# Fitting a nanobody to a helical patch on an MqsR family toxin

A surface that mixes greasy side chains with hydroxyls, amides and lysines is an awkward thing to grip: a binder must cover the hydrocarbon without stranding the polar groups. That is the problem at this mostly helical site on a Parabacteroides MqsR family toxin, from a type II toxin-antitoxin system. All the complexes here are models, so every binding outcome is a prediction rather than a measurement.

The target: MATEDEVSQFLSQFQTKLTIFNIVFVDREKNRNALMELGITSNMRLEIIKNLVVEDYSHTITDNLLYGYGEMWVFGKDLNGEEIYIKISLGKANKSTICISFHKAEQKMAYPYKNN

The starting nanobody: QVQLQESGGGLVQAGGSLRLSCAASGRTDSIDISAWFRQTPGKEREFVAAINLVYGVTLYADSVKGRLTISRGNAKNTVSLQMNVLKPDDTAVYYCAAASLKYVGRFQYWGQGTQVTVSS

Co-folded model of the target and the binder:
Amino acid sequence: MATEDEVSQFLSQFQTKLTIFNIVFVDREKNRNALMELGITSNMRLEIIKNLVVEDYSHTITDNLLYGYGEMWVFGKDLNGEEIYIKISLGKANKSTICISFHKAEQKMAYPYKNN
Amino acid sequence: QVQLQESGGGLVQAGGSLRLSCAASGRTDSIDISAWFRQTPGKEREFVAAINLVYGVTLYADSVKGRLTISRGNAKNTVSLQMNVLKPDDTAVYYCAAASLKYVGRFQYWGQGTQVTVSS
Repeated sequence: MATEDEVSQFLSQFQTKLTIFNIVFVDREKNRNALMELGITSNMRLEIIKNLVVEDYSHTITDNLLYGYGEMWVFGKDLNGEEIYIKISLGKANKSTICISFHKAEQKMAYPYKNN
Repeated sequence: QVQLQESGGGLVQAGGSLRLSCAASGRTDSIDISAWFRQTPGKEREFVAAINLVYGVTLYADSVKGRLTISRGNAKNTVSLQMNVLKPDDTAVYYCAAASLKYVGRFQYWGQGTQVTVSS
């Protein structure tokens, strides 16, 4: 589990890369369906991701090299009473950032740094 | 509302060094990221290096990693690109760019560019 400082460092790197290289959303049915189910646009989704903070952090998942994402960072956000599961990665050097998952959470999420 | 001015370009022998500077004026409090891009005629502008001025995070293109260093300059509202072990392939017009973190995938402000020429 990443420390609070490591999450802060990740977010600053992610936000920096997002501004320079943009973001790619993995094309999955759950991700496609999520925008309609949540009643939001793709621009609103992007704004939610841009504004992630350390308190939104849940956990980090190590990719086993099958997809080449490296570490995958999981965040949660409340949107109008719905808990949203967000999984993002820095991606490869000089390439876009990646949103691997953006959809309604299927289980209640833990937030180790919320209200600290 | 922000003006960017590059300086420090010129002609240098392969293996040599140059230091580029970018001075920002105007509403500089809206700048969160400063970056360098470069372009050769007939090719797309390519990313070289960036610095997040809020947190100090730096990013580099693979082609320049270990040879070029972006940092805050000594003068207020400046950033520098220290260029070492220069190669003929580094020959390009170098552009300073600036962005706010509120935008994604684009820079809002660009300088006019400074020519760097590396002779073999």

Numbering runs sequentially along each chain, with no antibody scheme. Each variant is made from, and compared with, the current lead, initially the starting nanobody.

## Gly105→Met

Does Gly105→Met weaken or strengthen the predicted grip? It weakens it greatly. In CDR3, Gly105 hydrogen bonds backbone to backbone with target Leu18 and Thr19. The variant cannot be placed reliably, perhaps because so close an approach leaves no room for a side chain.

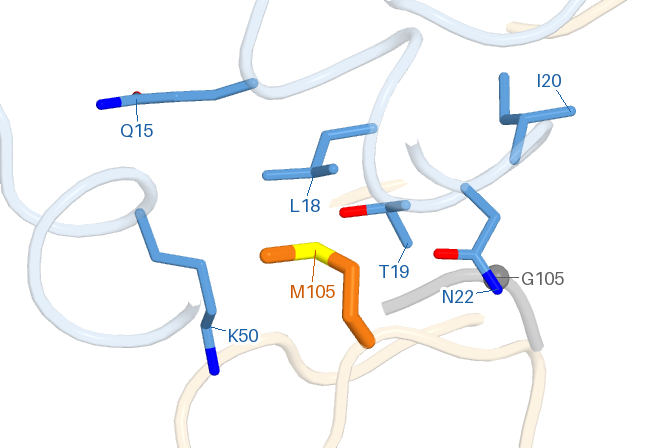
Gly105→Met laid onto the earlier pose near target Leu18 and Thr19, with the old residue gray, the new orange and the target blue. The close-ups each come from a single predicted structure, whose polar contacts are dashed; the description keeps to bonds found in a majority of the models.

## Asn52→Thr

Is Asn52→Thr worth synthesizing for tighter binding? No, it is predicted to bind far worse. Asn52 in CDR2 rests against target Thr16 and hydrogen bonds to it. Shorter, branched threonine may miss that bond, though its pose is uncertain.

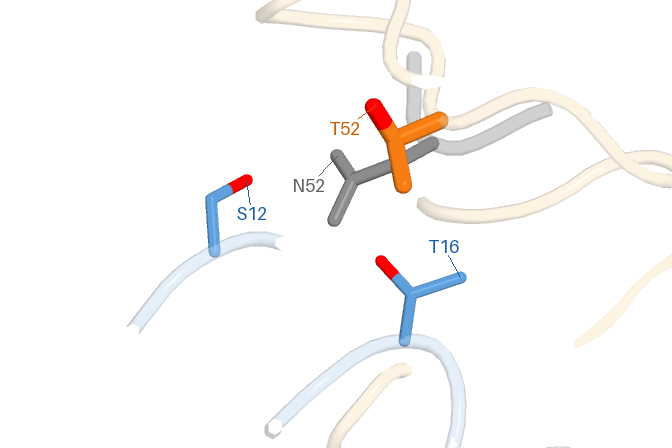
Asn52→Thr with target Ser12 and Thr16.

## Ala99→Leu

What affinity change is expected from Ala99→Leu? A decrease. CDR3's Ala99 only grazes target Thr19, whereas leucine presses against it, as does binder Leu101. But the loop loses backbone hydrogen bonds from Lys102 to target Lys50 and from Tyr103 to Thr19, and Val104 leaves target Leu46. The extra bulk seems to unseat its neighbors.

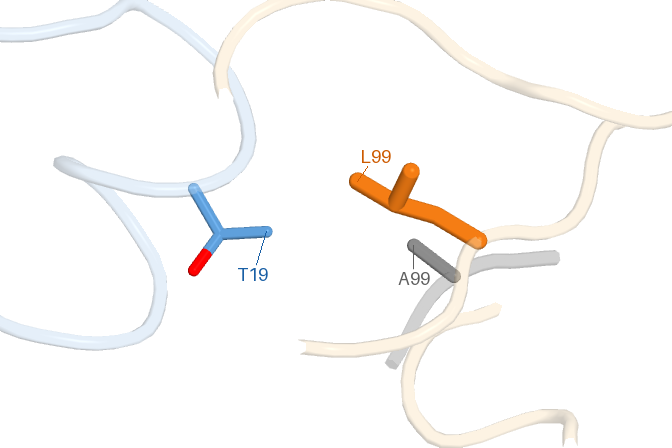
Ala99→Leu with target Thr19.

## Val104→Gln

Is Val104→Gln likely to strengthen binding? No, predicted binding is much weaker. Val104 in CDR3 nestles among target Leu18, Asn22, Leu46 and Lys50. Polar glutamine probably suits those leucines poorly, and no dependable pose emerges.

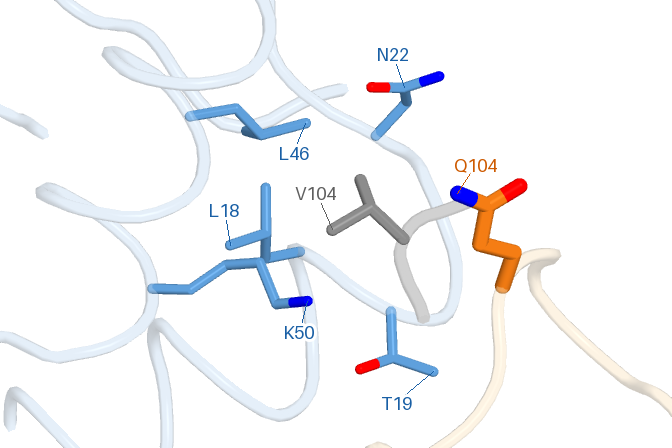
Val104→Gln laid onto the earlier pose near target Leu18, Asn22, Leu46 and Lys50.

## Tyr55→Phe + Tyr103→Ile + Arg106→Phe

If we make these three changes, do we lose affinity? Yes, predicted affinity falls. In the lead, CDR2's Tyr55 touches target Ser12, while Tyr103 and Arg106 make backbone hydrogen bonds with target Thr19. The variant's placement is doubtful, and no single change can be blamed.

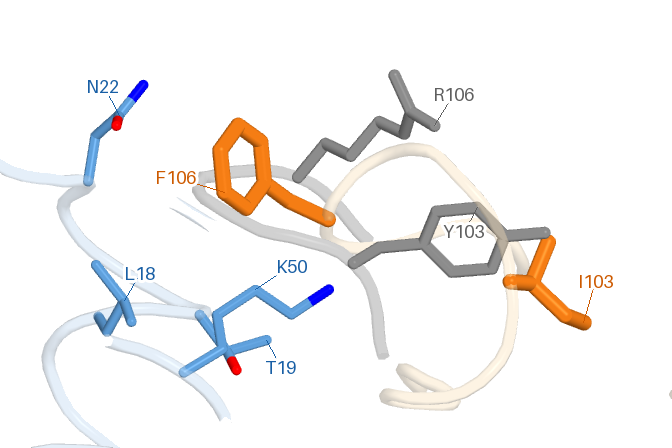
Arg106→Phe and Tyr103→Ile laid onto the earlier pose near target Leu18, Thr19, Asn22 and Lys50.

## Phe107→Tyr

After Phe107→Tyr, does the binder attach better? No, far less well in the model. Phe107 in CDR3 lies against target Ile20. The added hydroxyl may be costly to bury by that greasy side chain, but the variant has no trustworthy pose to check.

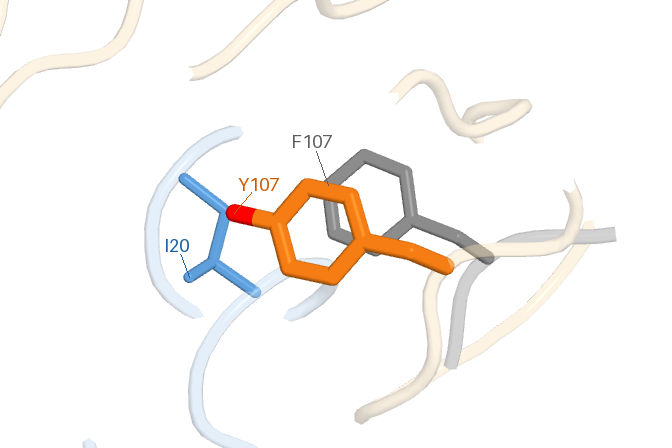
Phe107→Tyr with target Ile20.

## Ile33→Trp

Does Ile33→Trp loosen or tighten the modeled grip? It loosens it sharply. CDR1's Ile33 sits against target Thr16 and Thr19. The complex becomes uncertain, plausibly because an indole ring is too large for the space.

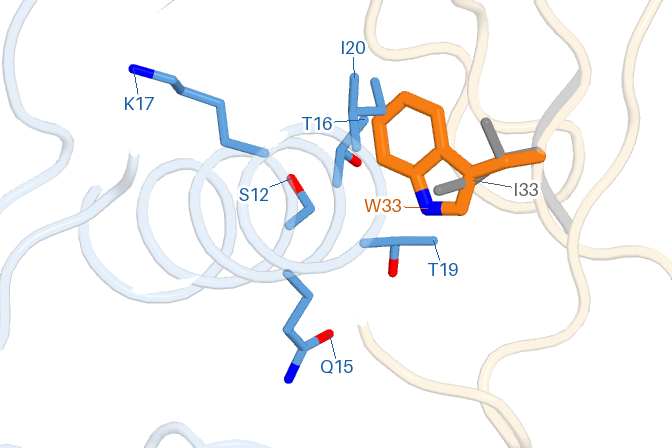
Ile33→Trp laid onto the earlier pose near target Thr16, Thr19 and Ile20.

## Ile33→Val

Does Ile33→Val merit making as a tighter binder? No, the prediction is far worse. Valine has one carbon fewer to offer target Thr16 and Thr19, and it too leaves the pose unresolved. With larger and smaller both failing, this position appears to need a close fit.

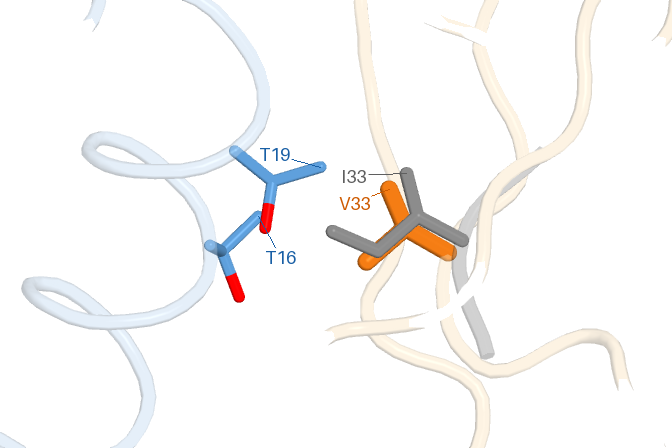
Ile33→Val with target Thr16 and Thr19.

## Val57→Ala

How should affinity respond to Val57→Ala? With a large predicted drop. Val57 in CDR2 covers target Ser12 and Gln13. Alanine yields no convincing complex and is probably too short to reach them.

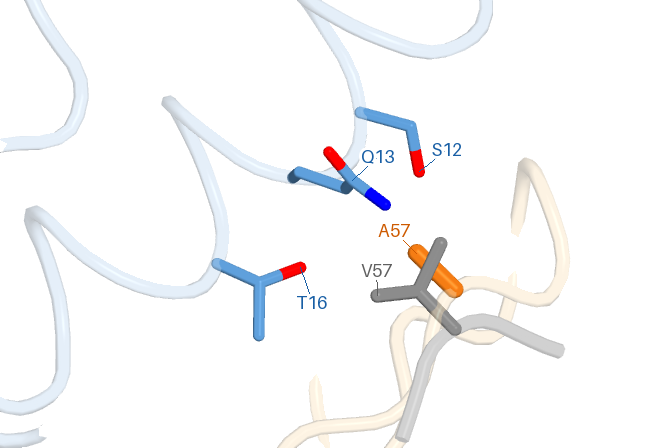
Val57→Ala with target Ser12, Gln13 and Thr16.

## Tyr55→Leu + Val57→Ile + Arg106→Thr

Is this trio likely to strengthen binding? Yes, the prediction improves, and all three changes enter the lead. Leu55 keeps target Ser12 and adds Gln9, Ile57 keeps Gln13 but leaves Ser12, and Thr106 only brushes Thr19, where arginine had a backbone bond.

Elsewhere, binder Ala50 meets target Ile20, Val104 reaches Gln15, and Asn52 bonds to Ser12. Binder Asn52 and Leu59 stop packing against Thr16, and Lys102 loses its bond to Lys50. With so much rearranged, the credit belongs to the combination.

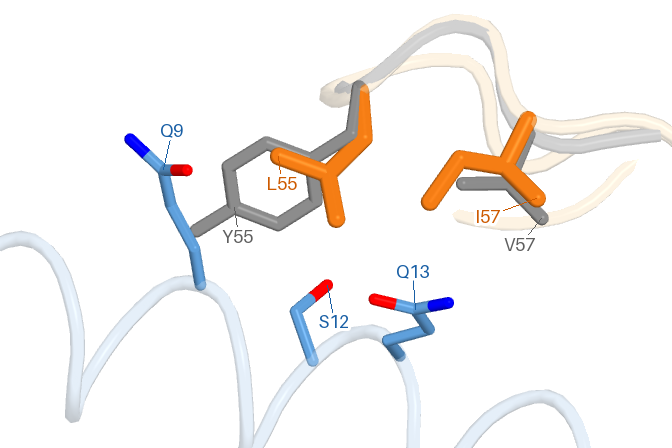
Tyr55→Leu and Val57→Ile with target Gln9, Ser12 and Gln13, the old binder laid onto the new pose.

## Thr106→Lys

Does Thr106→Lys cost affinity? Yes, predicted affinity falls steeply. Both residues merely skim target Thr19, but binder Ala50 loses target Ile20 and binder Leu59 loses Lys17. The local contacts do not explain this, and earlier designs carried a long, positive arginine here.

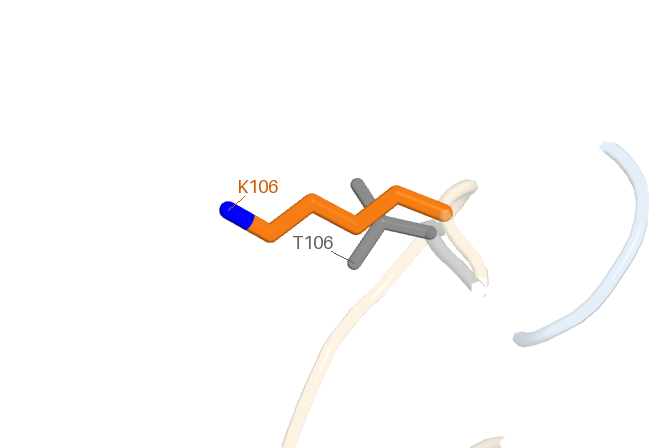
Thr106→Lys, the old binder laid onto the new pose, with no target residue near enough to draw.

## Gly105→His

Does the binder hold on better after Gly105→His? No, its modeled hold is much poorer. Glycine in this lead makes a backbone hydrogen bond to target Thr19. Histidine, like methionine, gives no reliable pose, suggesting that the loop needs glycine's small size or its backbone freedom.

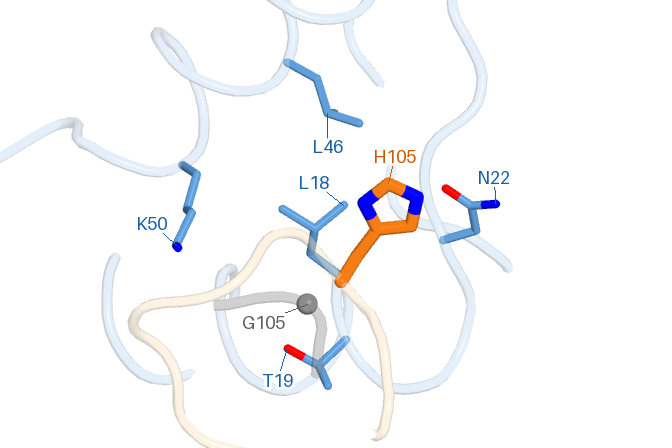
Gly105→His with target Leu18, Thr19 and Asn22.

## Leu101→Met

Does Leu101→Met weaken or strengthen the computed grip? It strengthens it, and the variant becomes the current lead. This CDR3 residue trades target Gln15 for Thr19 as the pose shifts. Binder Ile33 gains target Ile20, and Ile57 gains Ser12 and Thr16. Contacts from Ala50 to Ile20 and Leu55 to Gln9 go, along with Asn52's bond to Ser12. Flexible, unbranched methionine may let the whole binder settle more comfortably.

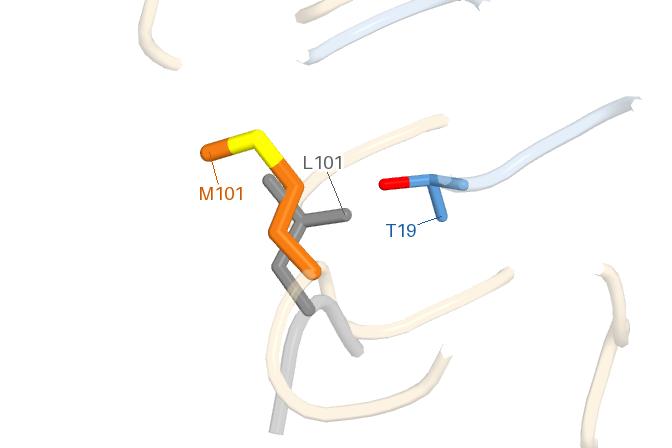
Leu101→Met with target Thr19, the old binder laid onto the new pose.

## Leu55→Ile + Ala99→Gly + Lys102→Glu

Is this combination worth synthesizing? No, it is expected to bind far worse. In the lead, Leu55 touches target Ser12, Ala99 grazes Thr19, and Lys102 again has its backbone bond to Lys50. The variant cannot be positioned with confidence. Altered branching, a looser loop or reversed charge could each be responsible.

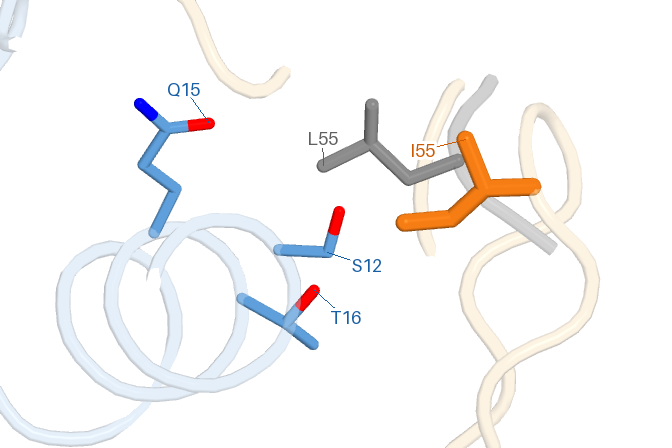
Leu55→Ile with target Ser12, Gln15 and Thr16.

## Ile57→Val

What affinity change is expected from Ile57→Val? An increase, so the original valine returns to the lead. It keeps isoleucine's contacts with target Ser12 and Thr16 and adds Gln13. Given the alanine result, valine seems large enough to reach yet small enough to sit neatly.

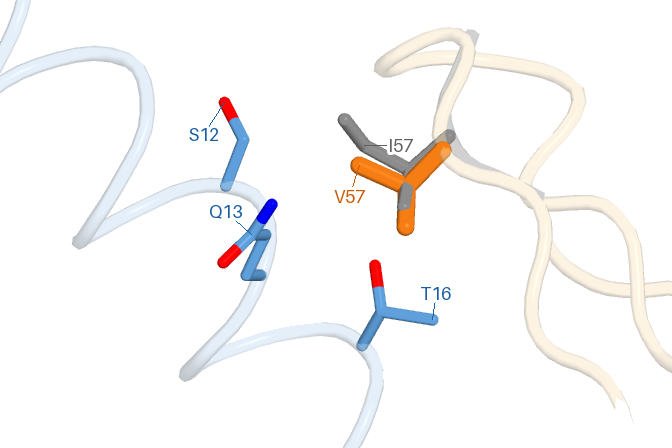
Ile57→Val with target Ser12, Gln13 and Thr16.

## Tyr103→Phe

Is Tyr103→Phe likely to improve binding? No, it is predicted to be about neutral, and tyrosine stays. Either residue makes only glancing contact with target Thr19 and Lys50, so the hydroxyl apparently contributes little.

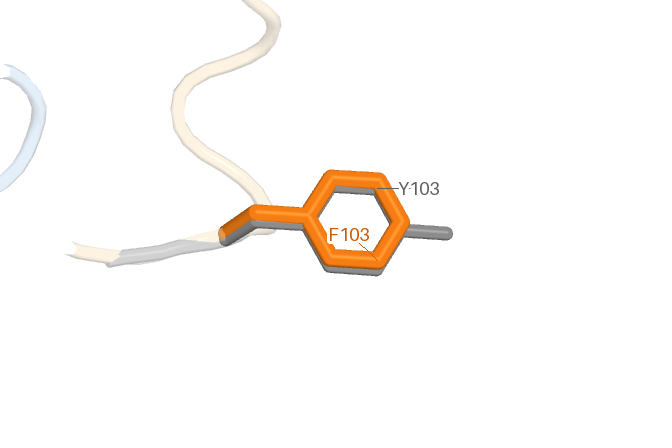
Tyr103→Phe, with no target residue near enough to draw.

## Thr106→Arg

If we make Thr106→Arg, do we lose affinity? No, predicted affinity holds about level, and threonine stays. In this pose, both residues bond backbone to backbone with target Thr19, which may explain the tolerance. It does not explain why lysine fared so badly in an earlier lead.

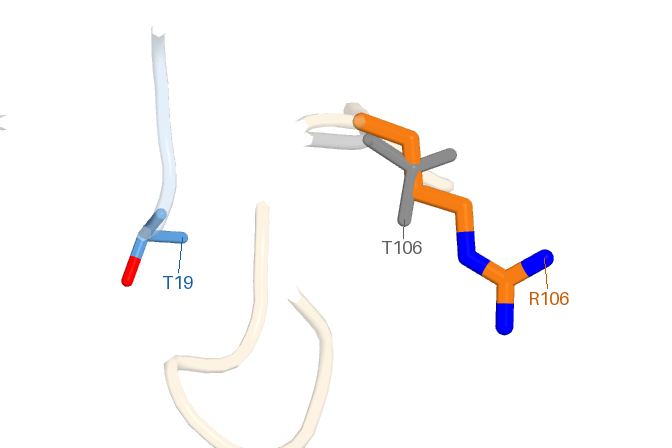
Thr106→Arg with target Thr19.

## Ile33→Asn + Ala99→Lys + Val104→Phe

Does the binder attach better after these three changes? No, the modeled attachment is far poorer. In the lead, Ile33 meets target Thr16, Thr19 and Ile20, Ala99 grazes Thr19, and Val104 sits among Leu18, Asn22, Leu46 and Lys50. No credible pose remains. Added polarity or bulk could be the cause, but the changes cannot be separated.

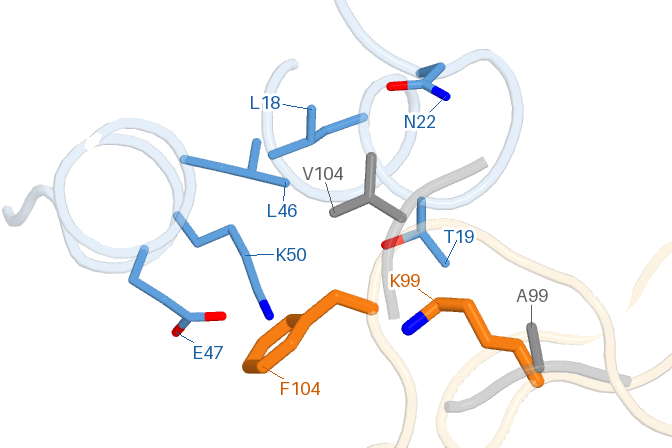
Val104→Phe and Ala99→Lys laid onto the earlier pose near target Leu18, Thr19, Leu46 and Lys50.

## The best design and what the target wants

The best design carries Tyr55→Leu + Leu101→Met + Arg106→Thr. It is predicted to bind far better than the start, with a confidently modeled interface.

Its sequence: QVQLQESGGGLVQAGGSLRLSCAASGRTDSIDISAWFRQTPGKEREFVAAINLVLGVTLYADSVKGRLTISRGNAKNTVSLQMNVLKPDDTAVYYCAAASMKYVGTFQYWGQGTQVTVSS

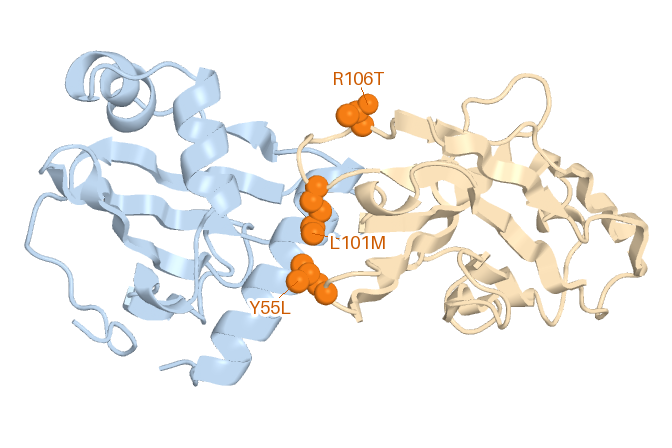
The final complex, target pale blue and binder pale orange, with side chains that differ from the start as orange spheres.

The predictions favor closely fitted, mostly nonpolar side chains along the target helix from Ser12 to Phe21. On the binder, that means Ile33 against Thr16, Thr19 and Ile20, Val57 over Ser12, Gln13 and Thr16, and Met101 on Thr19. Phe107 covers Ile20, and Val104 fills the space by Leu18 and Leu46. Leu55 lies at Ser12, though its benefit was never isolated. Framework Phe47 on Ile20 and Phe21, and Leu59 on Thr16 and Lys17, remain untested.

For polar anchoring, the models favor binder Asn52 at target Thr16 and CDR3 backbone bonds to Leu18, Thr19 and Lys50, with glycine kept at 105. Position 103 accepts tyrosine or phenylalanine, and 106 threonine or arginine.

The predictions argue against resizing Ile33 or Val57, shortening Asn52, adding bulk at 99 or 105, adding polarity at 104 or 107, and putting lysine at 106.